Substitutions in a nanobody directed at a betaproteobacterial lipoprotein

Target, a lipoprotein from Betaproteobacteria: MRFFCLYILLCISCQSLAEDALPKDVSSYLELRESCDHWRGEYGYDEERQADINWSICQSCSGTDAKLKKLKHKYKNQEKILTKLNELESEIEPKDKSAARQFCKKTRKPEWYK

Starting nanobody (VHH), numbered sequentially along the chain: QVQLVESGGGLVQAGDSLRLSCAASGRTSSIAIMAWFRQAPGKEREFVAAIVWEGFNRYYADSVRGRFTISKDNAKNTVNLRMNSLKSEDTAIYYCAAREDSNQLKAIDPGAYDYWGQGTQVTVSS

A model of the two together, with the target as the first chain:
Amino acid sequence: MRFFCLYILLCISCQSLAEDALPKDVSSYLELRESCDHWRGEYGYDEERQADINWSICQSCSGTDAKLKKLKHKYKNQEKILTKLNELESEIEPKDKSAARQFCKKTRKPEWYK
Amino acid sequence: QVQLVESGGGLVQAGDSLRLSCAASGRTSSIAIMAWFRQAPGKEREFVAAIVWEGFNRYYADSVRGRFTISKDNAKNTVNLRMNSLKSEDTAIYYCAAREDSNQLKAIDPGAYDYWGQGTQVTVSS
């Protein structure tokens, strides 16, 4: 019984991780958003580095505002998920969507990215 | 010419939040980058945060990363700085700055900015 309780405590830890598991669409979004937040905050010290950063921004950040809004709506009745989504800064893309698309069309894949 | 007017400064306690605003007027269509700088007594003016007006990029000094958020309102030609988890080290005059050149390499360099506001005092007591 006490040995079983110790094993149950370890299972509770594992089950806690499982209970904190996010839906696949949420976890995939959060992974992409983490990349977006990294690159859009990366400061380029020369023109070549800044151009590489701009491409990386477009790969990870384009469309993120709409995706976040859809996820918040889909999970509006699931408090734990909605709380996690609300921790993110909303509306991080340019307001002019056409200008944003043109900006991303002008980026080029970095030489280090094969 | 571009005129910049800061507002929202004040006296707060450590751990509090504060929101600064910078309203731009005049020839605002020429603005490419806006930023916040700060100057504490006896120190040089230092970079806090910058935002590219028509872009994704937002930059933060390491000392404020994760605590401060720069945002913009294109319709009002306003840049905001939300400052969370304020520390006594954040005590300074905060200056809004604007730059016409879109070259982001100089976004952290105060010497590269064309227009400056008068500053707003932020004081964080322990």

All structures and binding outcomes described here were computed by prediction rather than measured.

Mutant 1. The F56L substitution was predicted to compromise affinity relative to the starting nanobody, the first incumbent. In binder CDR2, F56 had packed against target I57, C61, E93, P94 and F103. Leucine kept the first three and reached I92, but lost P94 and F103, suggesting that this largely nonpolar site needed a broad aromatic ring. A new hydrogen bond from binder Q104 to target Q50 did not compensate.

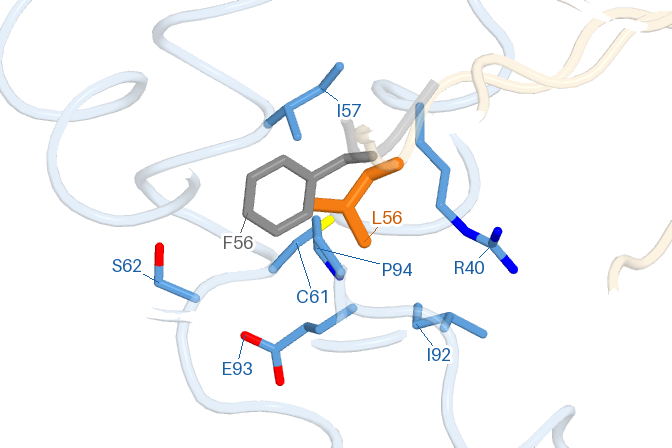
F56L near target I57, C61, E93 and P94, with the old side chain in gray, the new one in orange and target residues in blue. Throughout, dashed lines are the polar contacts of just the one model drawn; a bond that most other predictions lack is treated as absent in the text.

Mutant 2. With R58N, predicted affinity was neither gained nor lost. Binder R58, in CDR2, had formed a salt bridge with target E89 while lying close to the like charge of target R40. Asparagine removed both interactions, which may have offset each other, and retained the backbone-to-backbone hydrogen bond with R40.

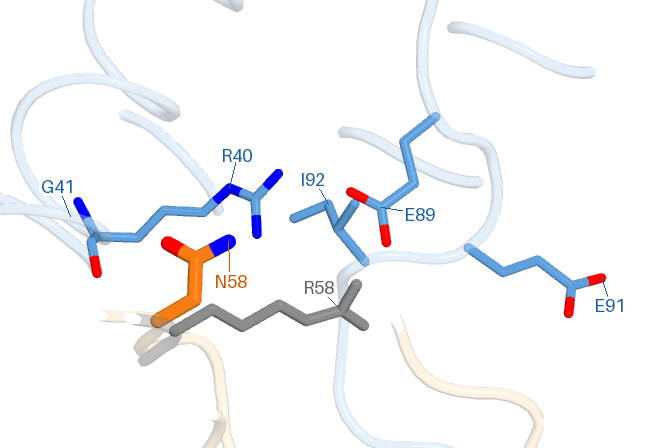
R58N beside target R40 and E89.

Mutant 3. Compared with the incumbent, F56W was predicted to bind better. Tryptophan kept the phenylalanine's packing and extended it to target R40, A100 and C104. It also hydrogen-bonded to target E93 and the R40 backbone. The larger ring, with its NH donor, probably filled the site more completely while satisfying a polar partner. This mutant became the incumbent.

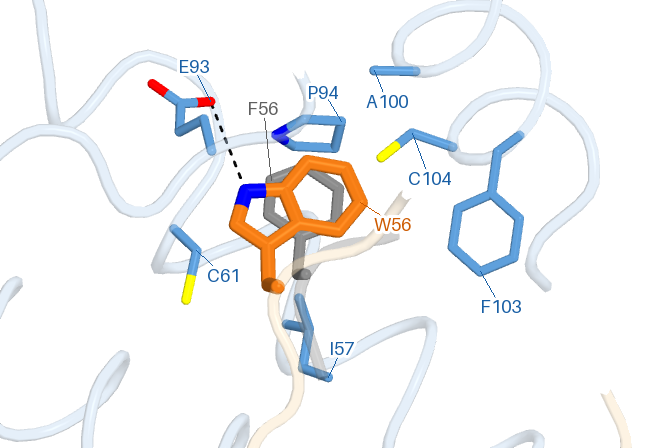
F56W among target I57, C61, E93, P94, A100, F103 and C104.

Mutant 4. R58S gave a binder likely on par with the incumbent, which was retained. Serine gave up the arginine's salt bridge to target E89 and its packing on target R40, but relieved the like-charge pairing and added a hydrogen bond to R40. The bond between the backbones again persisted, suggesting that it mattered more than the side chain.

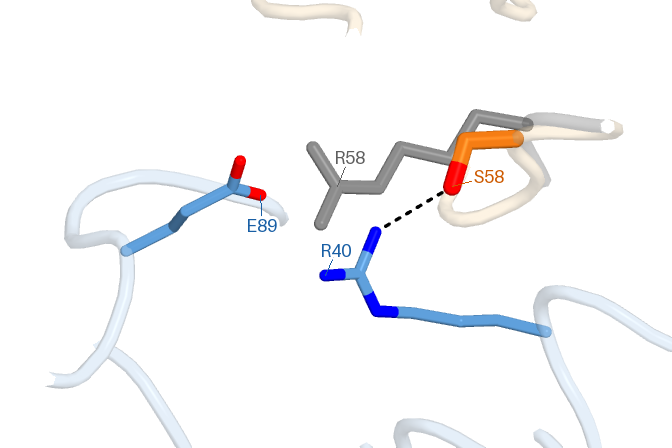
R58S with target R40 and E89.

Mutant 5. Predicted binding by the Y59I variant trailed that of the incumbent. Binder Y59, in CDR2, had lain against target G41, E42 and Y43, where a helix gives way to a loop. Isoleucine touched only Y43, so a branched aliphatic group appeared unable to replace the flat ring. Binder R65 gained a hydrogen bond to the target G41 backbone, and binder Q104 packed on target Q50, without making up the loss.

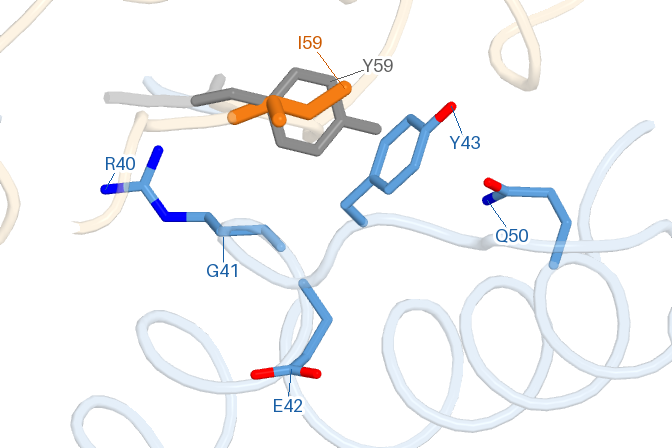
Y59I alongside target G41, E42 and Y43.

Mutant 6. Engineered into the incumbent, A107W loosened predicted binding. Binder A107, in CDR3, had only grazed target Y43, whereas tryptophan packed against it. The contacts did not explain the decline, although so bulky a ring may have been awkward to accommodate.

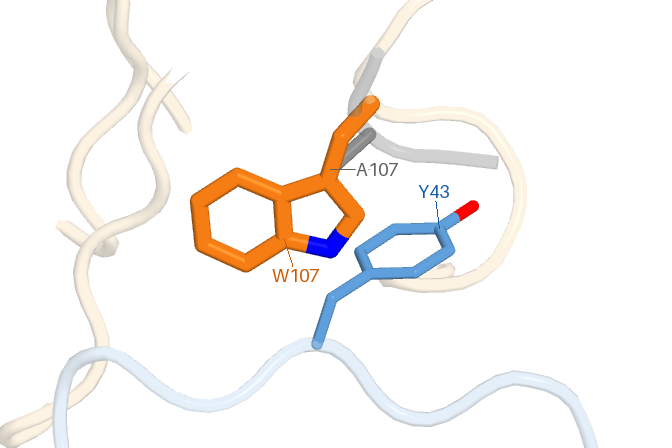
A107W next to target Y43.

Mutant 7. The Y59R substitution reduced predicted affinity. Arginine kept target Y43 but lost G41 and E42. Binder CDR3 was also affected: L105 lost its hydrogen bond to the target Y43 backbone and its packing on D46, and I108 left Y43. Hydrogen bonds from binder N57 to target N54 and from binder R65 to the target G41 backbone did not restore the balance. The tyrosine may have helped seat this target loop against both CDRs.

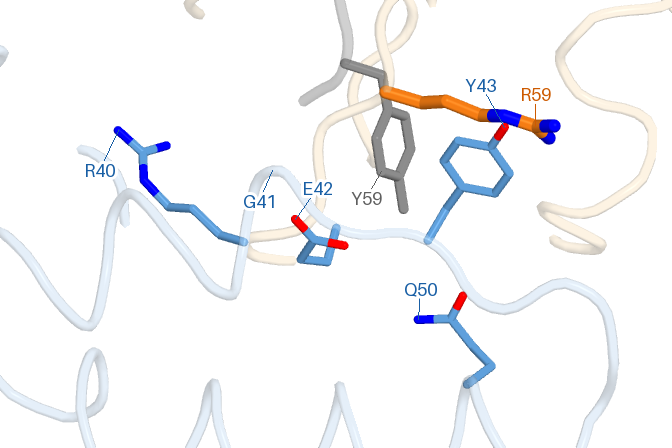
Y59R near target G41, E42 and Y43.

Mutant 8. As a result of W56A, affinity was predicted to fall. Alanine packed only on target R40, giving up the tryptophan's hydrogen bonds and its cover of I57, C61, E93, P94, A100, F103 and C104. Binder Y59 also left target G41. Hydrogen bonds appeared from binder N57 to target N54 and from binder Y59 and Q104 to target Q50, but seemed a poor exchange for a filled nonpolar site.

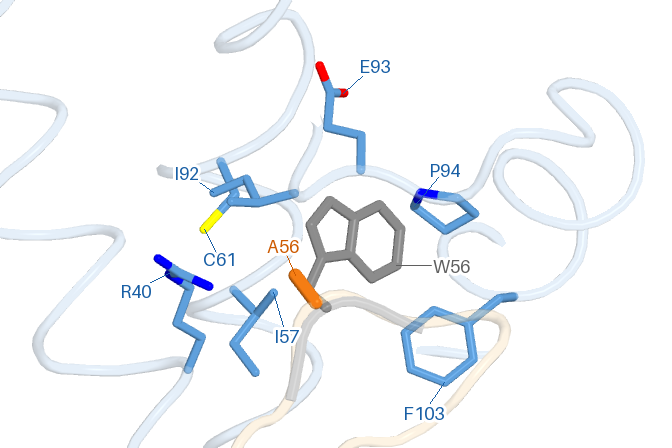
W56A with target R40, I57, C61, P94 and F103.

Mutant 9. Against the incumbent, G55D was predicted to be far worse. Binder G55, in CDR2, had been in marginal contact with target I92 and P94. The mutant could not be placed reliably on the target, so its contacts offered no explanation. Aspartate might have crowded this spot, disturbed a loop shape requiring glycine, or been repelled by the acidic target stretch containing E93 and D96.

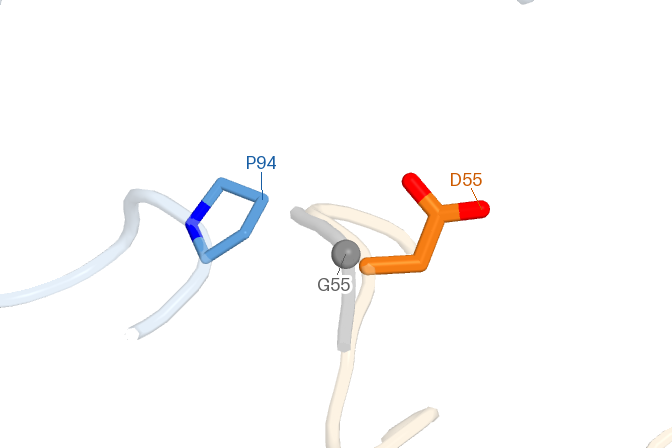
G55D near target P94.

Mutant 10. R58I yielded a nanobody expected to match the incumbent, and was not adopted. Isoleucine kept only the backbone bond with target R40, losing the E89 salt bridge. Binder E54 packed on target A99 and approached the like-charged D96, binder N57 hydrogen-bonded to target N54, and binder Y59 left target G41. Tolerance of both polar and nonpolar replacements suggested that position 58 contributed mainly through its backbone.

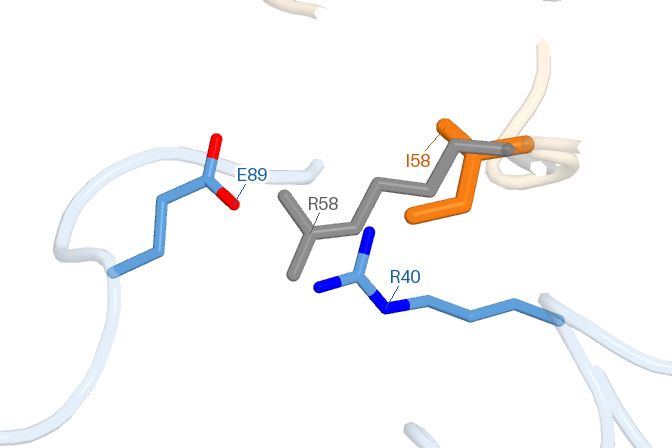
R58I beside target R40 and E89.

Mutant 11. Modelled binding by the K106R variant resembled that of the incumbent, which stayed in place. At this binder CDR3 position, lysine and arginine alike merely brushed target Y43. The exchange conserved the positive charge and created no new interaction.

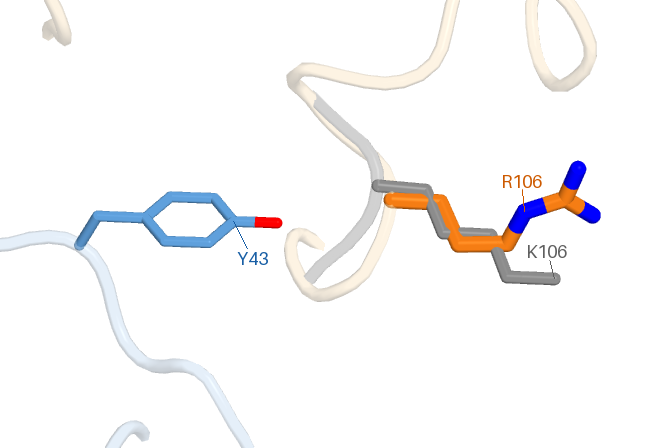
K106R next to target Y43.

Mutant 12. Introduced into the incumbent, N57L greatly loosened predicted binding. Binder N57, in CDR2, had lightly touched target R40, Q50, I53 and I57. Leucine packed on R40 and I57, while binder Y59 lost target G41, changes that did not account for so large a decline. The small polar amide may have suited these partly polar surroundings or supported the conformation of CDR2.

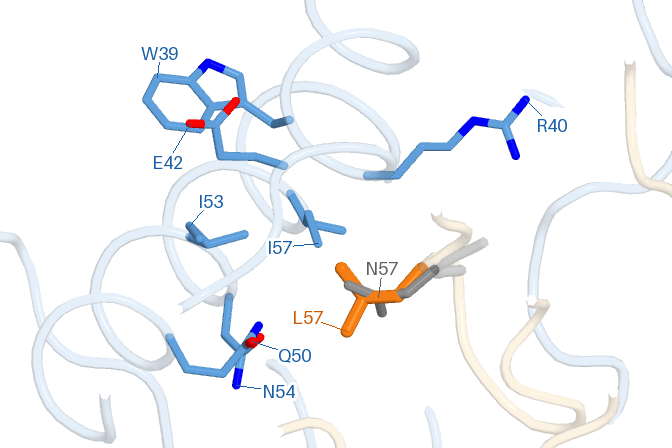
N57L among target R40, Q50, I53, N54 and I57.

Mutant 13. The A107M substitution was predicted to spare affinity, and the incumbent was kept. Methionine packed on target Y43, which the binder's alanine had scarcely reached. Its flexible chain was perhaps easier to accommodate than tryptophan, but neither variant suggested any benefit from extra packing here.

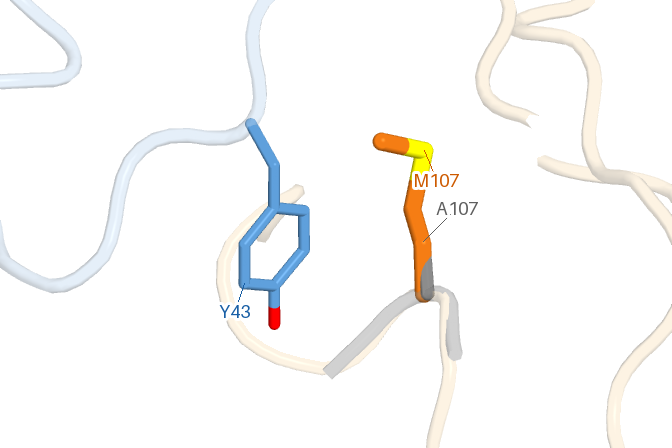
A107M with target Y43.

Mutant 14. K106G brought neither gain nor loss of predicted affinity, and was set aside. Glycine remained at the fringe of target Y43, as lysine had, so the binder's side chain and charge here appeared dispensable. Binder Y59 again lost target G41, implying that this contact alone counted for little.

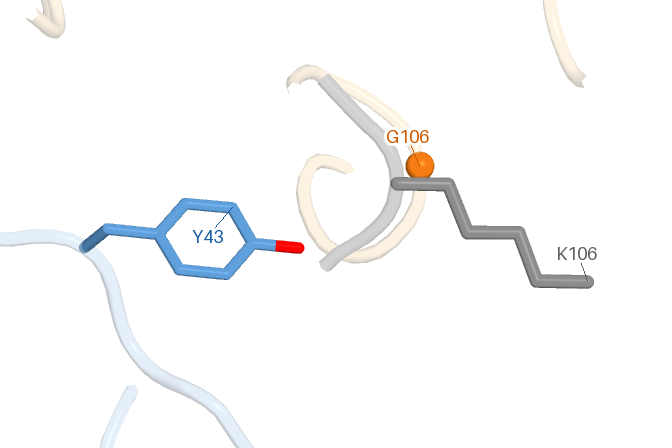
K106G near target Y43.

Mutant 15. Relative to the incumbent, Y59Q was computed to bind worse. Glutamine retained target Y43 but not G41 or E42. The hydrogen bonds from binder N57 to target N54 and from binder R65 to the target G41 backbone reappeared. Aliphatic, charged and neutral polar replacements had now all fallen short, pointing to the tyrosine's broad ring as the useful feature.

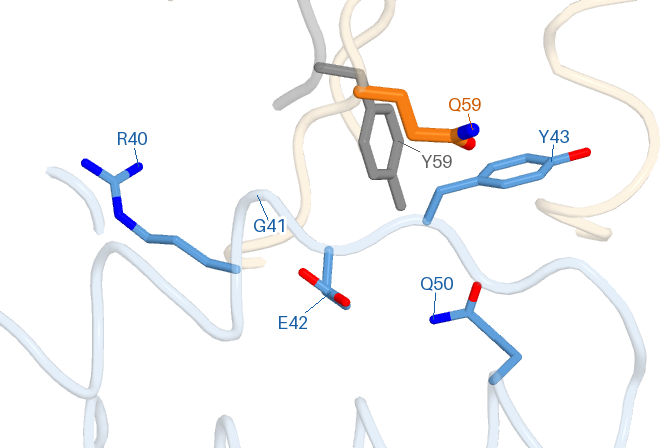
Y59Q alongside target G41, E42 and Y43.

Mutant 16. Q104L produced what was predicted to be a far better binder than the incumbent. Binder Q104, in CDR3, had made only glancing contact with target Y43 and Q50, whereas leucine packed against the helical Q50. Leucine can cover the methylene groups of a glutamine without the cost of shielding a polar amide of its own from water. That may have contributed, although the modest change in contacts did not fully explain the size of the gain. F56W+Q104L became the incumbent.

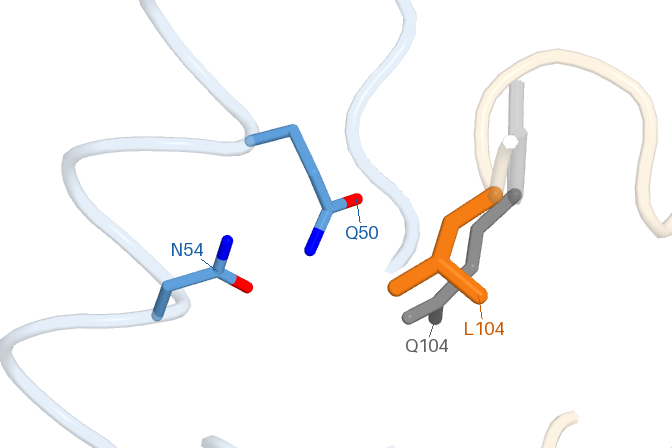
Q104L beside target Q50 and N54.

Mutant 17. Predicted binding by the W56K variant fell far behind that of the new incumbent. The nanobody adopted a different pose, in which its K56 formed a backbone-to-backbone hydrogen bond with target G44 and made none of the tryptophan's contacts. A charged, flexible chain was probably ill suited to the site around target I57, C61 and F103, consistent with W56 anchoring the original orientation.

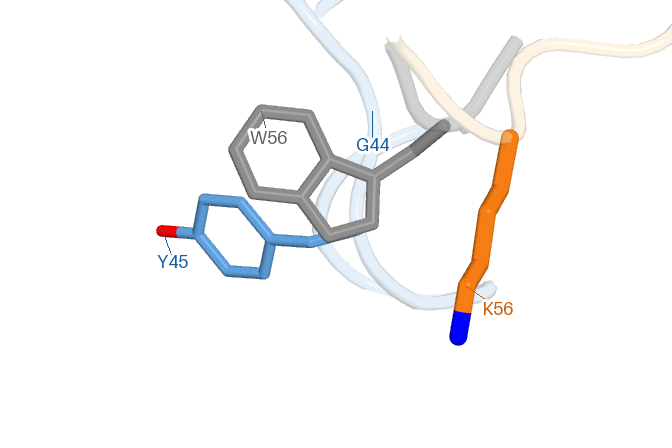
W56K near target G44 and Y45, with the old binder laid onto the new pose.

Mutant 18. Placed in the incumbent that now carried L104, Y59R weakened predicted binding. Arginine again kept only target Y43, and binder W56 lost its packing on target R40 and its hydrogen bonds to R40 and E93. Binder R65 gained a salt bridge with target E42 and a hydrogen bond to the G41 backbone, and binder N57 bonded to target N54. These polar gains apparently could not replace the tyrosine and the neighboring contacts lost with it.

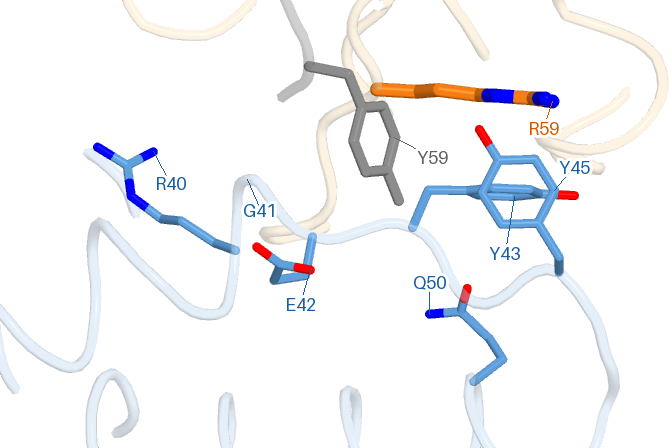
Y59R in the L104 background, with target R40, G41, E42 and Y43.

Mutant 19. The G55V substitution compromised predicted affinity. Where glycine had skimmed target I92 and P94, valine packed on target F103. Binder E54 lost its hydrogen bond to the target D96 backbone, lying instead near that residue's like charge and against A99. Binder W56 gained target S62 but lost its bond to the R40 backbone. Together with G55D, this suggested that a side chain here disturbed the fit of CDR2.

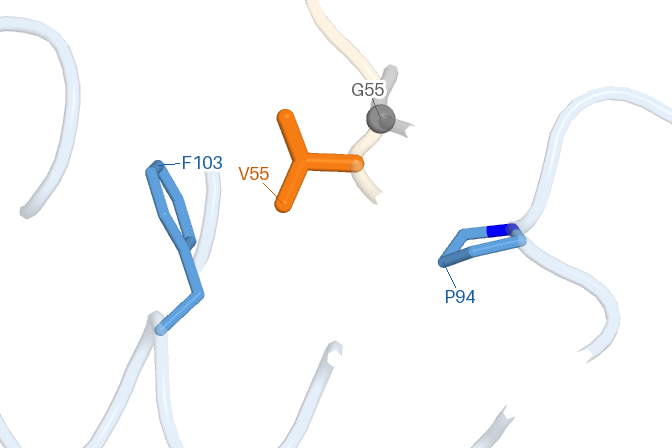
G55V near target P94 and F103.

The best design overall was F56W+Q104L, which had a confidently modelled interface and was predicted to bind far better than the starting nanobody.

Final nanobody: QVQLVESGGGLVQAGDSLRLSCAASGRTSSIAIMAWFRQAPGKEREFVAAIVWEGWNRYYADSVRGRFTISKDNAKNTVNLRMNSLKSEDTAIYYCAAREDSNLLKAIDPGAYDYWGQGTQVTVSS

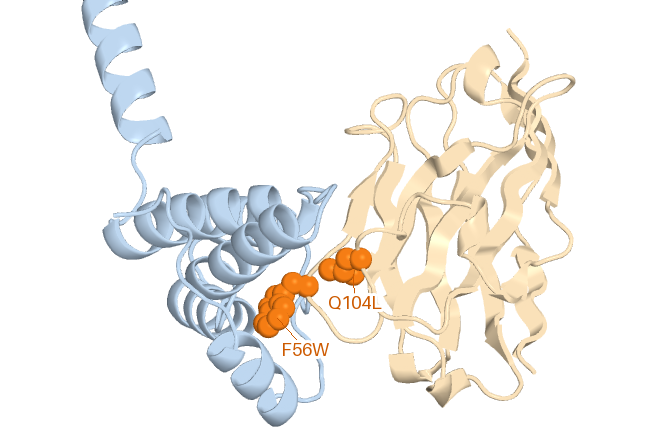
The final complex, with the target in pale blue, the binder in pale orange and the side chains that differ from the start as orange spheres.

For this target, the predictions favored a large aromatic residue at binder position 56, with tryptophan best covering the site around target I57, C61, P94 and F103 and hydrogen-bonding to E93 and the R40 backbone. They also favored tyrosine at binder 59, along target G41 to Y43, and nonpolar leucine at binder 104, against target Q50. Binder E54, L105 and I108 completed the modelled interface, the first at target P94 and D96 and the others along the stretch from Y43 to E47, but were never varied. Binder position 58 appeared to need only its backbone bond to target R40, while 106 accepted arginine or glycine and 107 accepted methionine. The predictions argued against smaller or charged residues at binder 56, nonaromatic residues at 59, a side chain in place of G55, leucine in place of N57 and tryptophan at 107.